# Two helices on a strand face: a study in molecular recognition

## The target and its site

The target is a VOC family protein from Flavobacteriaceae; the binder is a 65-residue minibinder. VOC proteins are built from paired β-strands and helices.

Target sequence: MNSLNIGQSLLTIKNKRMKNVINWFNLPSTDFNRAIKFYSEVLEIEMMRMPSPDGFENAFFSNPQNGGVSGSIGSNPQQKPGVEGATIYFDVNGRLDAVLDRVISNGGQIVMSKMNIGEFGTIAMATDTEGNLIGFHSAQ

The site is mostly strand, running from Q109 through F120 and on to I123, M125 and L133, with V83, E84, S113, K114 and E119 in loops. Much of it is nonpolar (V111, M112, M115, I117, F120), but E84 and E119 add negative charge at its borders.

Starting binder sequence: STREERMLETLRSIREQYREQARELIEELRNSTDPEERARIRRILRISKRTVKQILPDVILLYLQ

The two are predicted to dock like this:
């Protein structure tokens, strides 16, 4: 798109990209720098350090202006890592094997190996270095 | 094949994949004498069983859409 023309085609494209039910998530950490290293290596991303107004360390998985779903790793001790509650599934389409290898090599633990779920792809479950239960999904 | 046939095949496959993973972990548990390793394996078995129980109805619902 080479202009900001507000045509029906542009609106239709934006509406398709805005079908996500969620737009933000938070994950806690007890060792903030360890957590940042884990996700940076496992997902091959550069975390964006963004100190919270409450004085605790914080970092974003991606720039929230990109229009996709992003989230943060926080270090506020009032929120503790764990395996209960909601589970975040990271989108790792086409790279699940490599991601799982990096989970293992970066101190995570596989808690459910790859499971093919038919035409919906493949999932796996792990705990990160902090003890959070996380999932991974690949459409391939 | 029909959508129902694909659903039933997928559910059967998920159950079999879970059983295979569970069998491997149970064998590892049987062969371990380290209390920390045994506790780790038991935690993995609990979490993976819970995960399968969560995803089976989700898969059914996705096929019924």
């Amino acid at each position: 798109m080479n202009s900001l023309n507000i045509g029906q085609s542009l609106l239709t494209i934006k509406n398709k990209r805005m079908k996500n039910v969620i737009n933000w998530f938070n994950l806690p950490s007890t060792d903030f720098n360890r957590a940042i290293k884990f996700y940076s290596e496992v997902l091959e991303i550069e975390m964006m350090r963004m100190p919270s107004p409450d004085g605790f360390e914080n970092a974003f998985f991606s720039n929230p202006q990109n229009g996709g779903v992003s989230g943060s790793i926080g270090s506020n001790p009032q929120q503790k890592p764990g395996v209960e509650g909601a589970t975040i599934y990271f989108d790792v389409n086409g790279r699940l094997d490599a991601v799982l290898d990096r989970v293992i090599s970066n101190g995570g633990q596989i808690v459910m190996s790859k499971m093919n779920i038919g035409e919906f792809g493949t999932i796996a479950m792990a705990t990160d270095t902090e003890g959070n239960l996380i999932g991974f999904h690949s459409a391939q | 094949s029909t959508r129902e046939e694909r659903m039933l095949e997928t559910l059967r496959s998920i159950r079999e994949q879970y059983r295979e993973q569970a069998r491997e972990l149970i064998e590892e548990l049987r062969n371990s004498t380290d209390p920390e390793e045994r506790a780790r394996i038991r935690r993995i078995l609990r979490i993976s069983k819970r995960t399968v129980k969560q995803i089976l109805p989700d898969v059914i619902l996705l096929y019924l859409q």

Two binder helices covered this surface. On helix 1, R6 formed a salt bridge with E119, T10 and I14 lay on I117, and Q17 and Q21 bonded to the target's backbone. On helix 2, I44, I47 and I55 covered nonpolar residues, while Y63 packed on F120 and hydrogen-bonded to E119. Structures and outcomes here all come from computation; none has been checked at the bench.

## Helix 2 over the central strands

The first mutant carried R40H and I44A. In the starting design, the first current lead, R40 packed against Q109, and I44 against Q109 and V111. The mutant's affinity was estimated to be close to that of the lead, which stayed in place. H40 kept Q109 and hydrogen-bonded to the backbone of I110, while A44 kept only V111. Binder R46 also gained a salt bridge with E84, which may have offset the smaller side chain at 44.

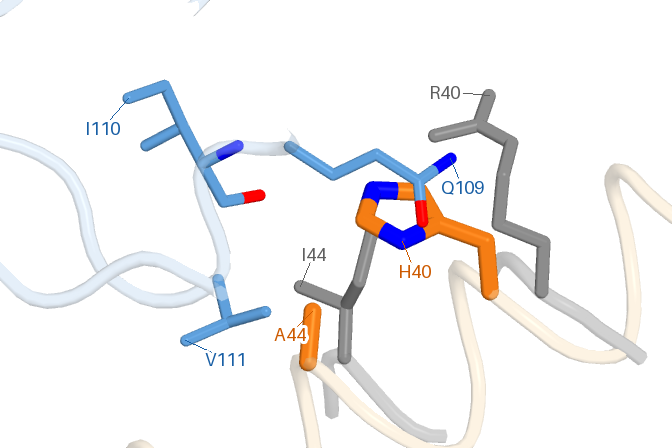
Close-up of R40H and I44A near target residues Q109, I110 and V111, with the old side chains gray, the new ones orange and the target blue. Dashes in these pictures mark polar contacts in a single prediction; a bond that most other predictions lack is treated as absent in the text.

The next changes were T51P and V52F. T51 had rested on M112 and M125, and V52 on M115. Binding was predicted to hold, and the lead was unchanged. P51 touched M125 and L133, and F52 made only light contact with M112 and M115. Y18 and I55 picked up methionine contacts as I47 and S48 each lost one, a reshuffling that may explain the even result.

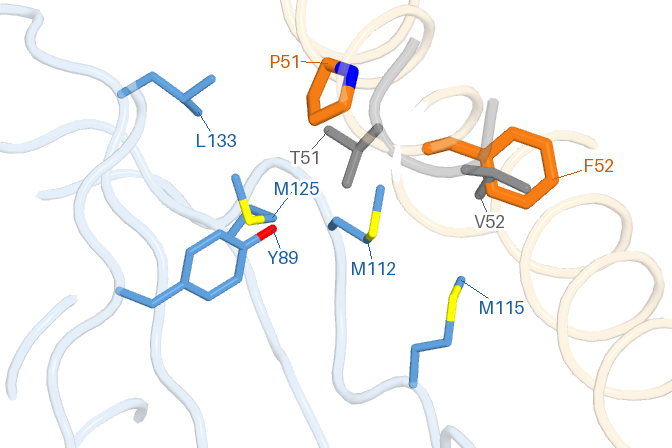
Close-up of T51P and V52F near target residues Y89, M112, M115, M125 and L133.

## The end of helix 2 and the E119 corner

L61I altered a residue near the end of helix 2 that had no steady contact with the target. The mutant was predicted to gain affinity, and it became the current lead. I61 made no steady contact either. I55 now reached M112 as well as I123, but the contacts do not show how position 61 could have caused this.

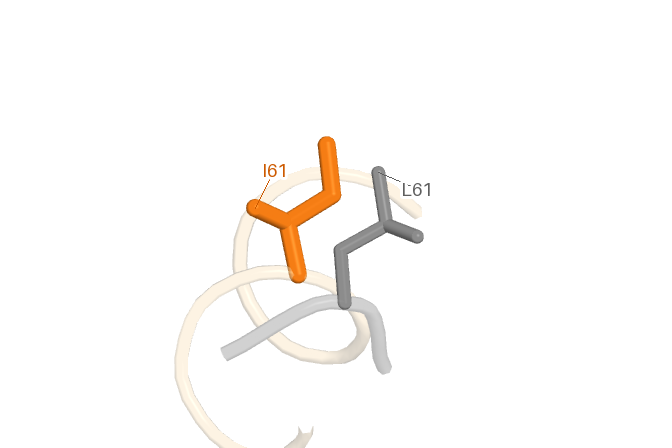
Close-up of L61I, where no target residue is close enough to be drawn.

R6L replaced the arginine whose salt bridge held E119. The change was predicted to make binding much weaker, so the lead stayed. L6 had no steady contact, and a neutral side chain cannot pair with a negative charge. Binder R3 formed a salt bridge with E119 instead, but this apparently did not compensate; Y63 also lost its hydrogen bond there.

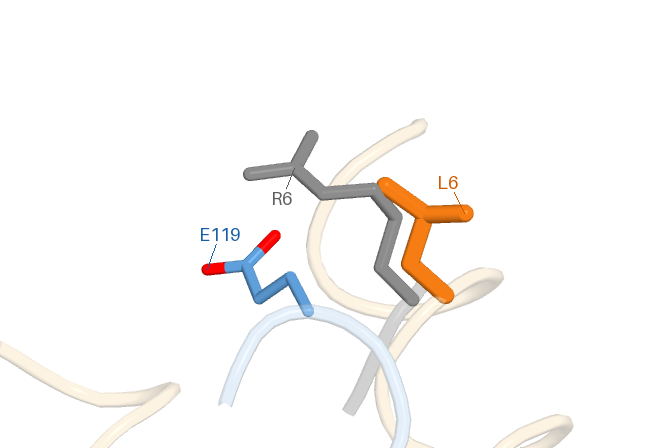
Close-up of R6L near target residue E119.

## From the far end of helix 1 to the methionines

E24G changed a helix 1 residue with no steady target contact. The mutant was predicted to bind about as well as the current lead, which was kept. G24 touched nothing either, in keeping with a position outside the interface.

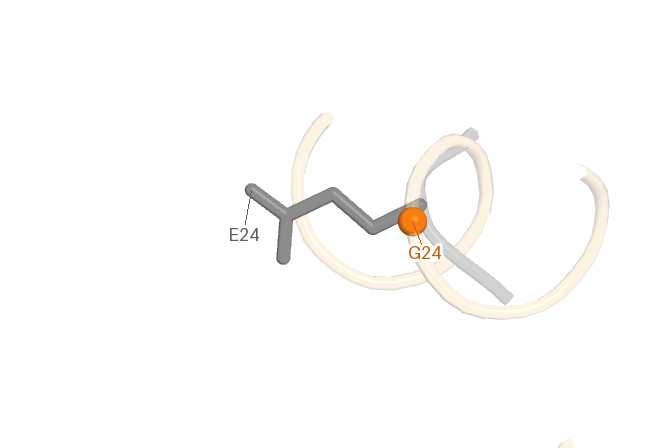
Close-up of E24G, where no target residue is close enough to be drawn.

T51M returned to position 51, where T51 lay against M112 and M125. The mutant's estimated affinity was lower than the lead's, and the change was dropped. M51 packed on M125 and L133, a reasonable nonpolar match, so its own contacts do not explain the loss. Elsewhere, Q21 gained a hydrogen bond to S113, but Y63 lost its bond to E119, which may have contributed.

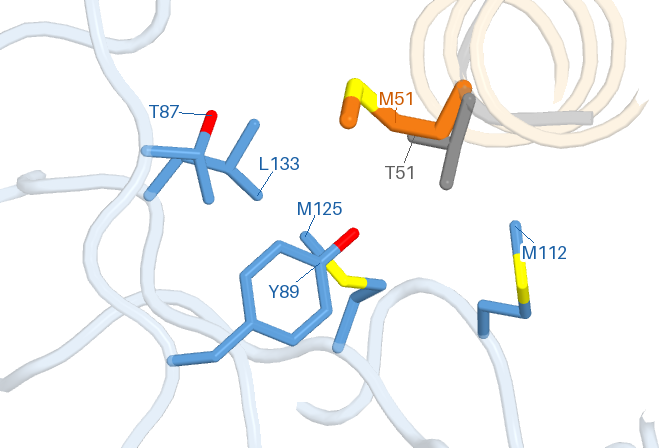
Close-up of T51M near target residues T87, Y89, M112, M125 and L133.

## Y63 beside E119 and F120

One mutant paired E37D with Y63F. E37 had no steady contact; Y63 packed on E119 and F120 and hydrogen-bonded to E119. Binding was predicted to worsen greatly, and the lead stood. D37 remained without contact. F63 kept the packing but lost the hydrogen bond, as phenylalanine lacks tyrosine's hydroxyl. The pair alone could not assign the blame.

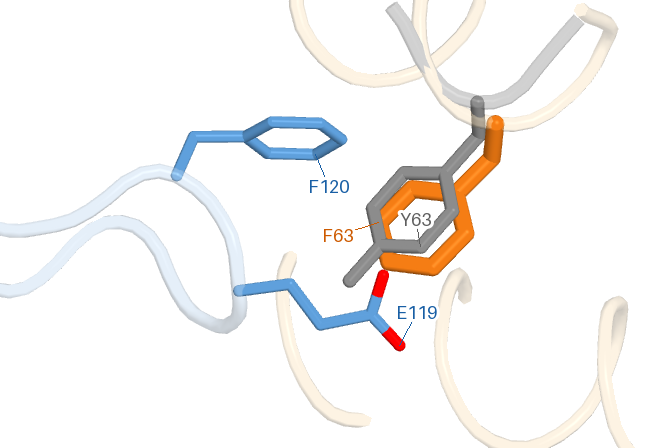
Close-up of Y63F, from the mutant that also carried E37D, near target residues E119 and F120.

Y63F was then made alone, in the same lead. This mutant, too, was predicted to lose much of its affinity, and it was set aside. F63 again packed on E119 and F120 without the hydrogen bond, so the missing hydroxyl is the likeliest cause. No harm from E37D is needed to account for the earlier result.

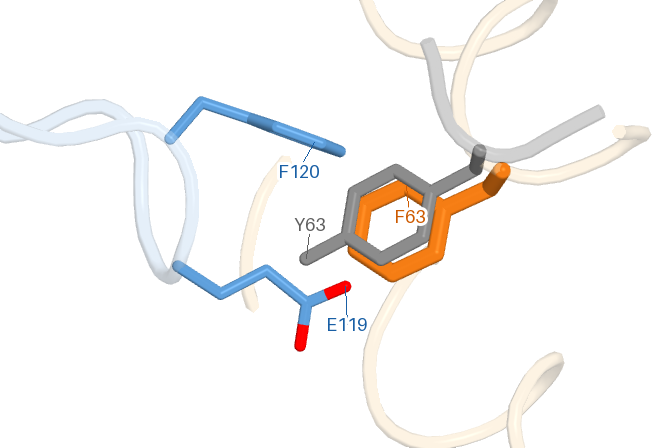
Close-up of Y63F as a single change, near target residues E119 and F120.

## Along the length of helix 2

R40Y and I55Y put two tyrosines on helix 2, replacing R40 on Q109 and I55 on M112 and I123. Together they were predicted to make binding much weaker, and the lead was retained. Neither tyrosine could be placed with confidence, so their contacts cannot be read. Tyrosine's greater bulk may have suited I55's nonpolar surroundings poorly, but the two changes were not separated.

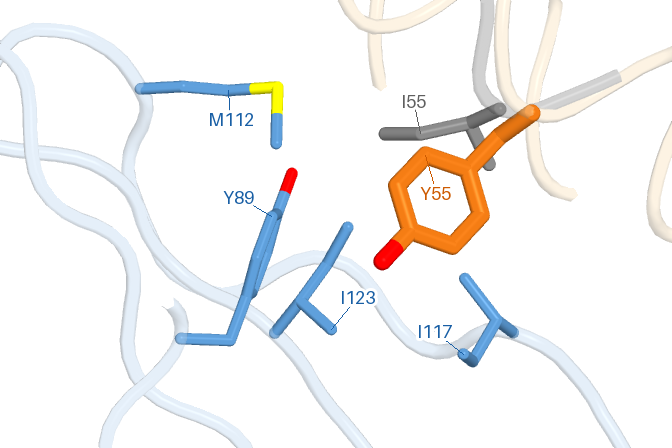
Close-up of I55Y near target residues Y89, M112, I117 and I123.

S48A and P57Q came next. S48 had packed on M112, and P57 had no steady contact. The mutant was predicted to bind more avidly than the lead and replaced it. A48 lay only lightly against V111 and M112, and Q57 touched nothing. R40 gained a hydrogen bond to Q109, but R50 lost its salt bridge with E84, and T10 and V52 each lost a contact. The contacts do not explain the gain, nor which change produced it.

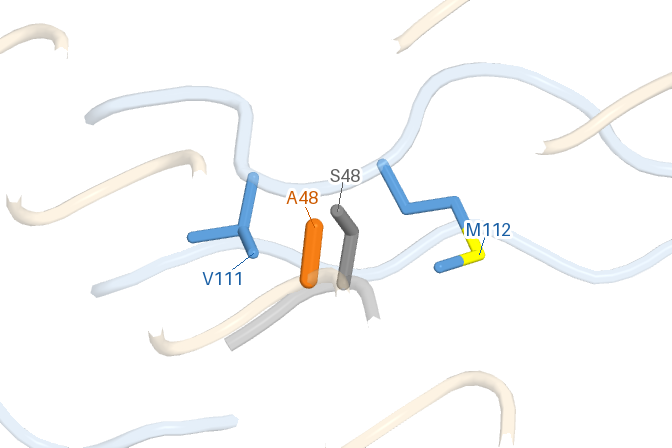
Close-up of S48A near target residues V111 and M112.

Y18K and L62K placed a lysine on each helix. Y18 had brushed M112 and M115; L62 had packed on F120. The mutant's affinity was estimated to be lower than the lead's, and neither change was kept. K18 grazed only M115, while K62 still packed on F120. Positive charge beside nonpolar side chains is a plausible reason, though the pair leaves each lysine's share unknown.

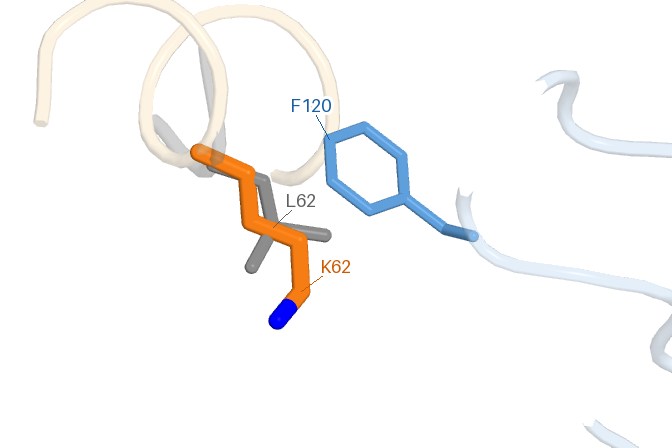
Close-up of L62K near target residue F120.

## The I117 stretch and position 61

T10I enlarged a helix 1 residue that lay on I117. Binding was predicted to worsen greatly, leaving the lead as it was. I10 packed on both I117 and G118, and R50 regained its salt bridge with E84. The listed contacts thus increased and do not explain the loss; the extra bulk may have been poorly tolerated.

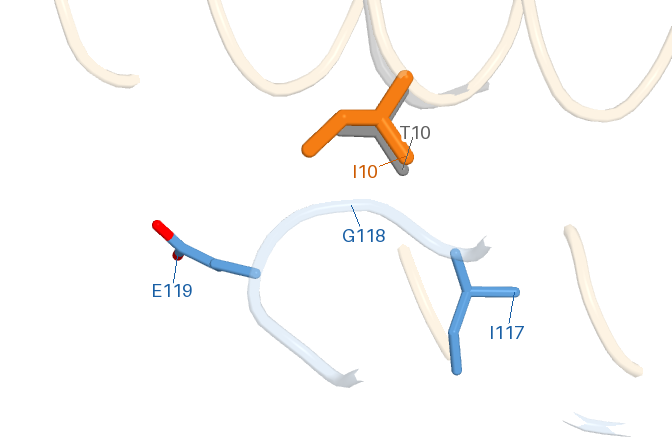
Close-up of T10I near target residues I117, G118 and E119.

I61L reversed the earlier change at position 61, where I61 had no steady contact. The mutant was predicted to lose affinity, and I61 was kept. L61 made no steady contact, and R50 gained its bridge to E84. The preference for isoleucine thus appeared in both directions, still without an explanation in the contacts.

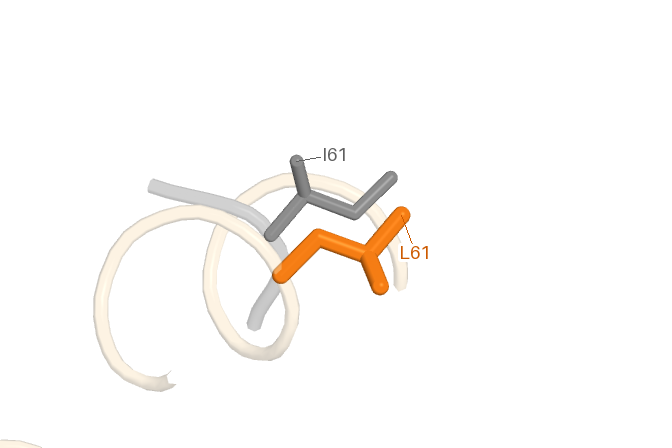
Close-up of I61L, where no target residue is close enough to be drawn.

## The M112 and M125 patch

A48S restored the original serine, alongside T51M. A48 had rested lightly on V111 and M112, and T51 on M112 and M125. Together the changes were predicted to make binding tighter, and this mutant became the lead. S48 kept the same light contacts, M51 packed on M125 and L133, and Q21 hydrogen-bonded to S113. The earlier T51M mutant differed from this one only in having P57 instead of Q57, so the value of M51 probably depends on its background.

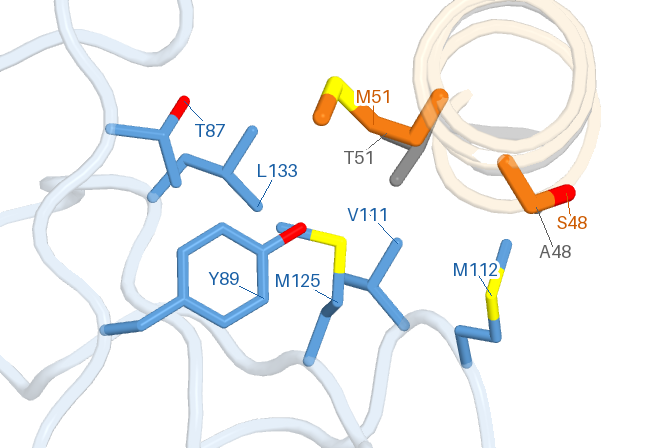
Close-up of T51M and A48S near target residues T87, Y89, V111, M112, M125 and L133.

## Helix 1 over M115 to E119

R6K and I14T altered two helix 1 contacts: R6's salt bridge with E119, and I14's packing on M115 and I117. The mutant was predicted to bind less avidly than the lead, which stayed. K6 kept its positive charge but only grazed E119, and the smaller T14 reached M115 but not I117. Either loss could have weakened binding.

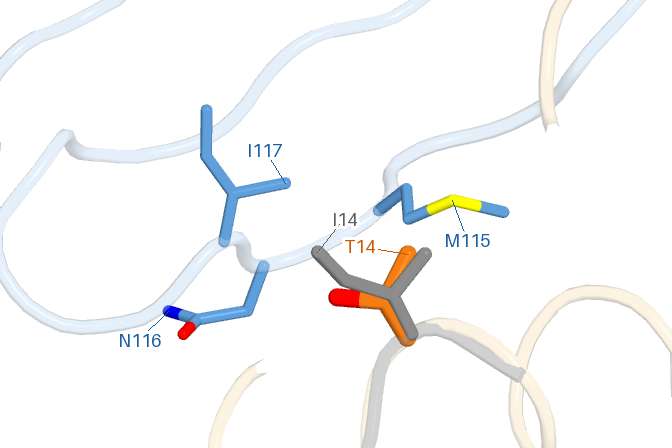
Close-up of I14T near target residues M115, N116 and I117.

Q17L replaced a glutamine that packed on M115 and N116 and hydrogen-bonded to the backbone of N116. The mutant's estimated affinity fell below the lead's, and Q17 was retained. L17 kept only M115; its side chain cannot form hydrogen bonds, the likely reason for the loss. Q21 also lost its bond to the backbone of K114, while new contacts from R3, R6 and T10 apparently did not make up the difference.

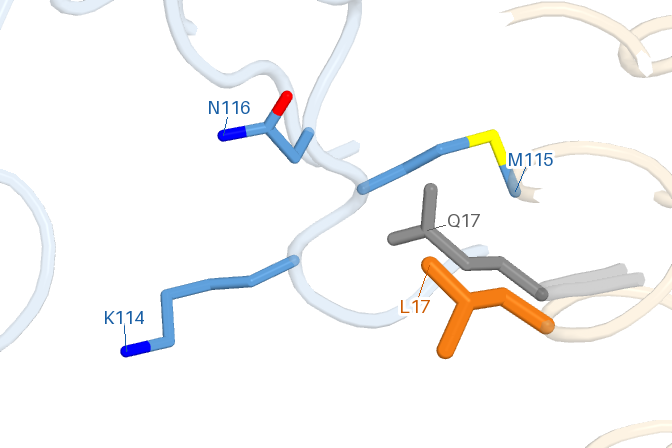
Close-up of Q17L near target residues K114, M115 and N116.

## Position 51 beside M125 and L133

M51L and Y63L were made together. M51 packed on M125 and L133; Y63 held E119 and F120. Binding was predicted to worsen greatly, and the lead was untouched. L51 kept both of its contacts, but L63 kept only F120, and R6 lost its salt bridge with E119. The loss of tyrosine's hydroxyl is the likelier cause, though the pair does not prove it.

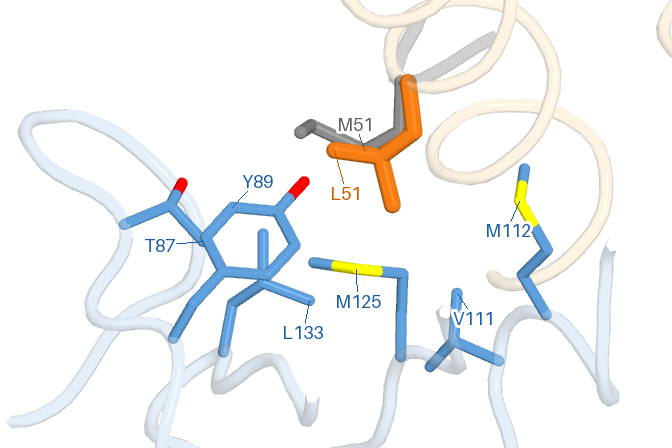
Close-up of M51L near target residues T87, Y89, V111, M112, M125 and L133.

M51A cut the same side chain short. The mutant was predicted to keep its affinity, and the lead was not replaced. A51 still packed on M125 but no longer reached L133, which suggests that this contact added little.

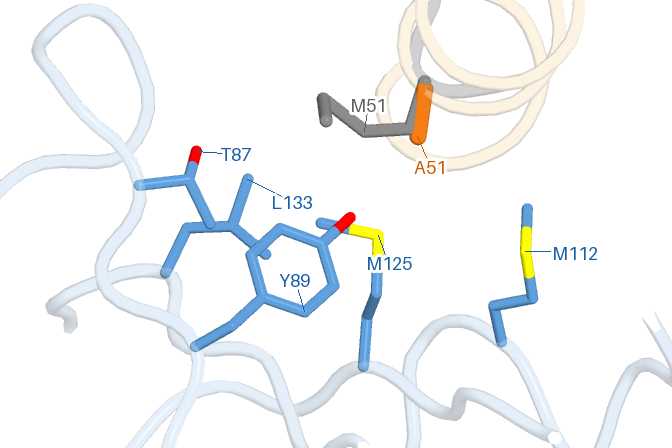
Close-up of M51A near target residues T87, Y89, M112, M125 and L133.

## What this site wants from a binder

The best design overall was the mutant that brought in M51 and restored S48. It differed from the starting binder by T51M, P57Q and L61I, and was predicted to bind far more strongly.

Final binder sequence: STREERMLETLRSIREQYREQARELIEELRNSTDPEERARIRRILRISKRMVKQILQDVIILYLQ

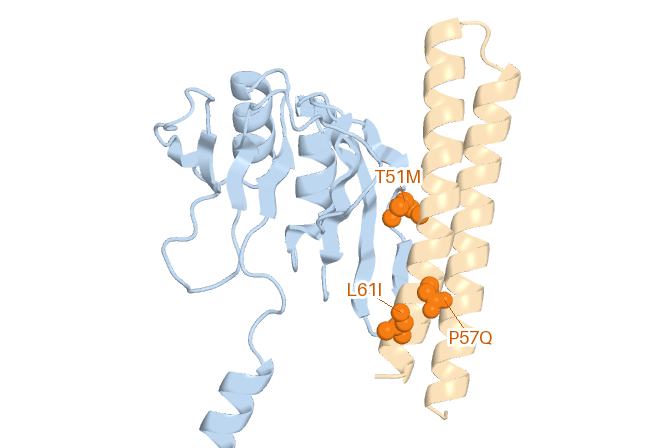
The whole final complex, with the target pale blue, the binder pale orange, and the side chains that differ from the start shown as orange spheres.

The predictions favor anchoring E119 from both helices. Position 6 wants arginine: leucine was costly, and lysine fared worse in a pair. Position 63 wants tyrosine, which joins an aromatic ring for F120 to a hydroxyl that can hydrogen-bond to E119; phenylalanine alone was costly.

Between these anchors, the predictions favor glutamine at 17, for the backbone of N116, and threonine at 10, where added bulk was costly despite extra contacts. Isoleucine at 14 and 55 and leucine at 62 suit the nonpolar surface, but their replacements were tested only in pairs, so that advice is less certain. Lysine over M115 or F120 is best avoided.

Position 51 is more forgiving: alanine matched methionine in the final background, and methionine's own value shifted with its surroundings. Isoleucine is favored at 61 and glutamine probably at 57, though neither touches the target steadily. Such residues deserve testing too, because contacts alone did not foretell every result.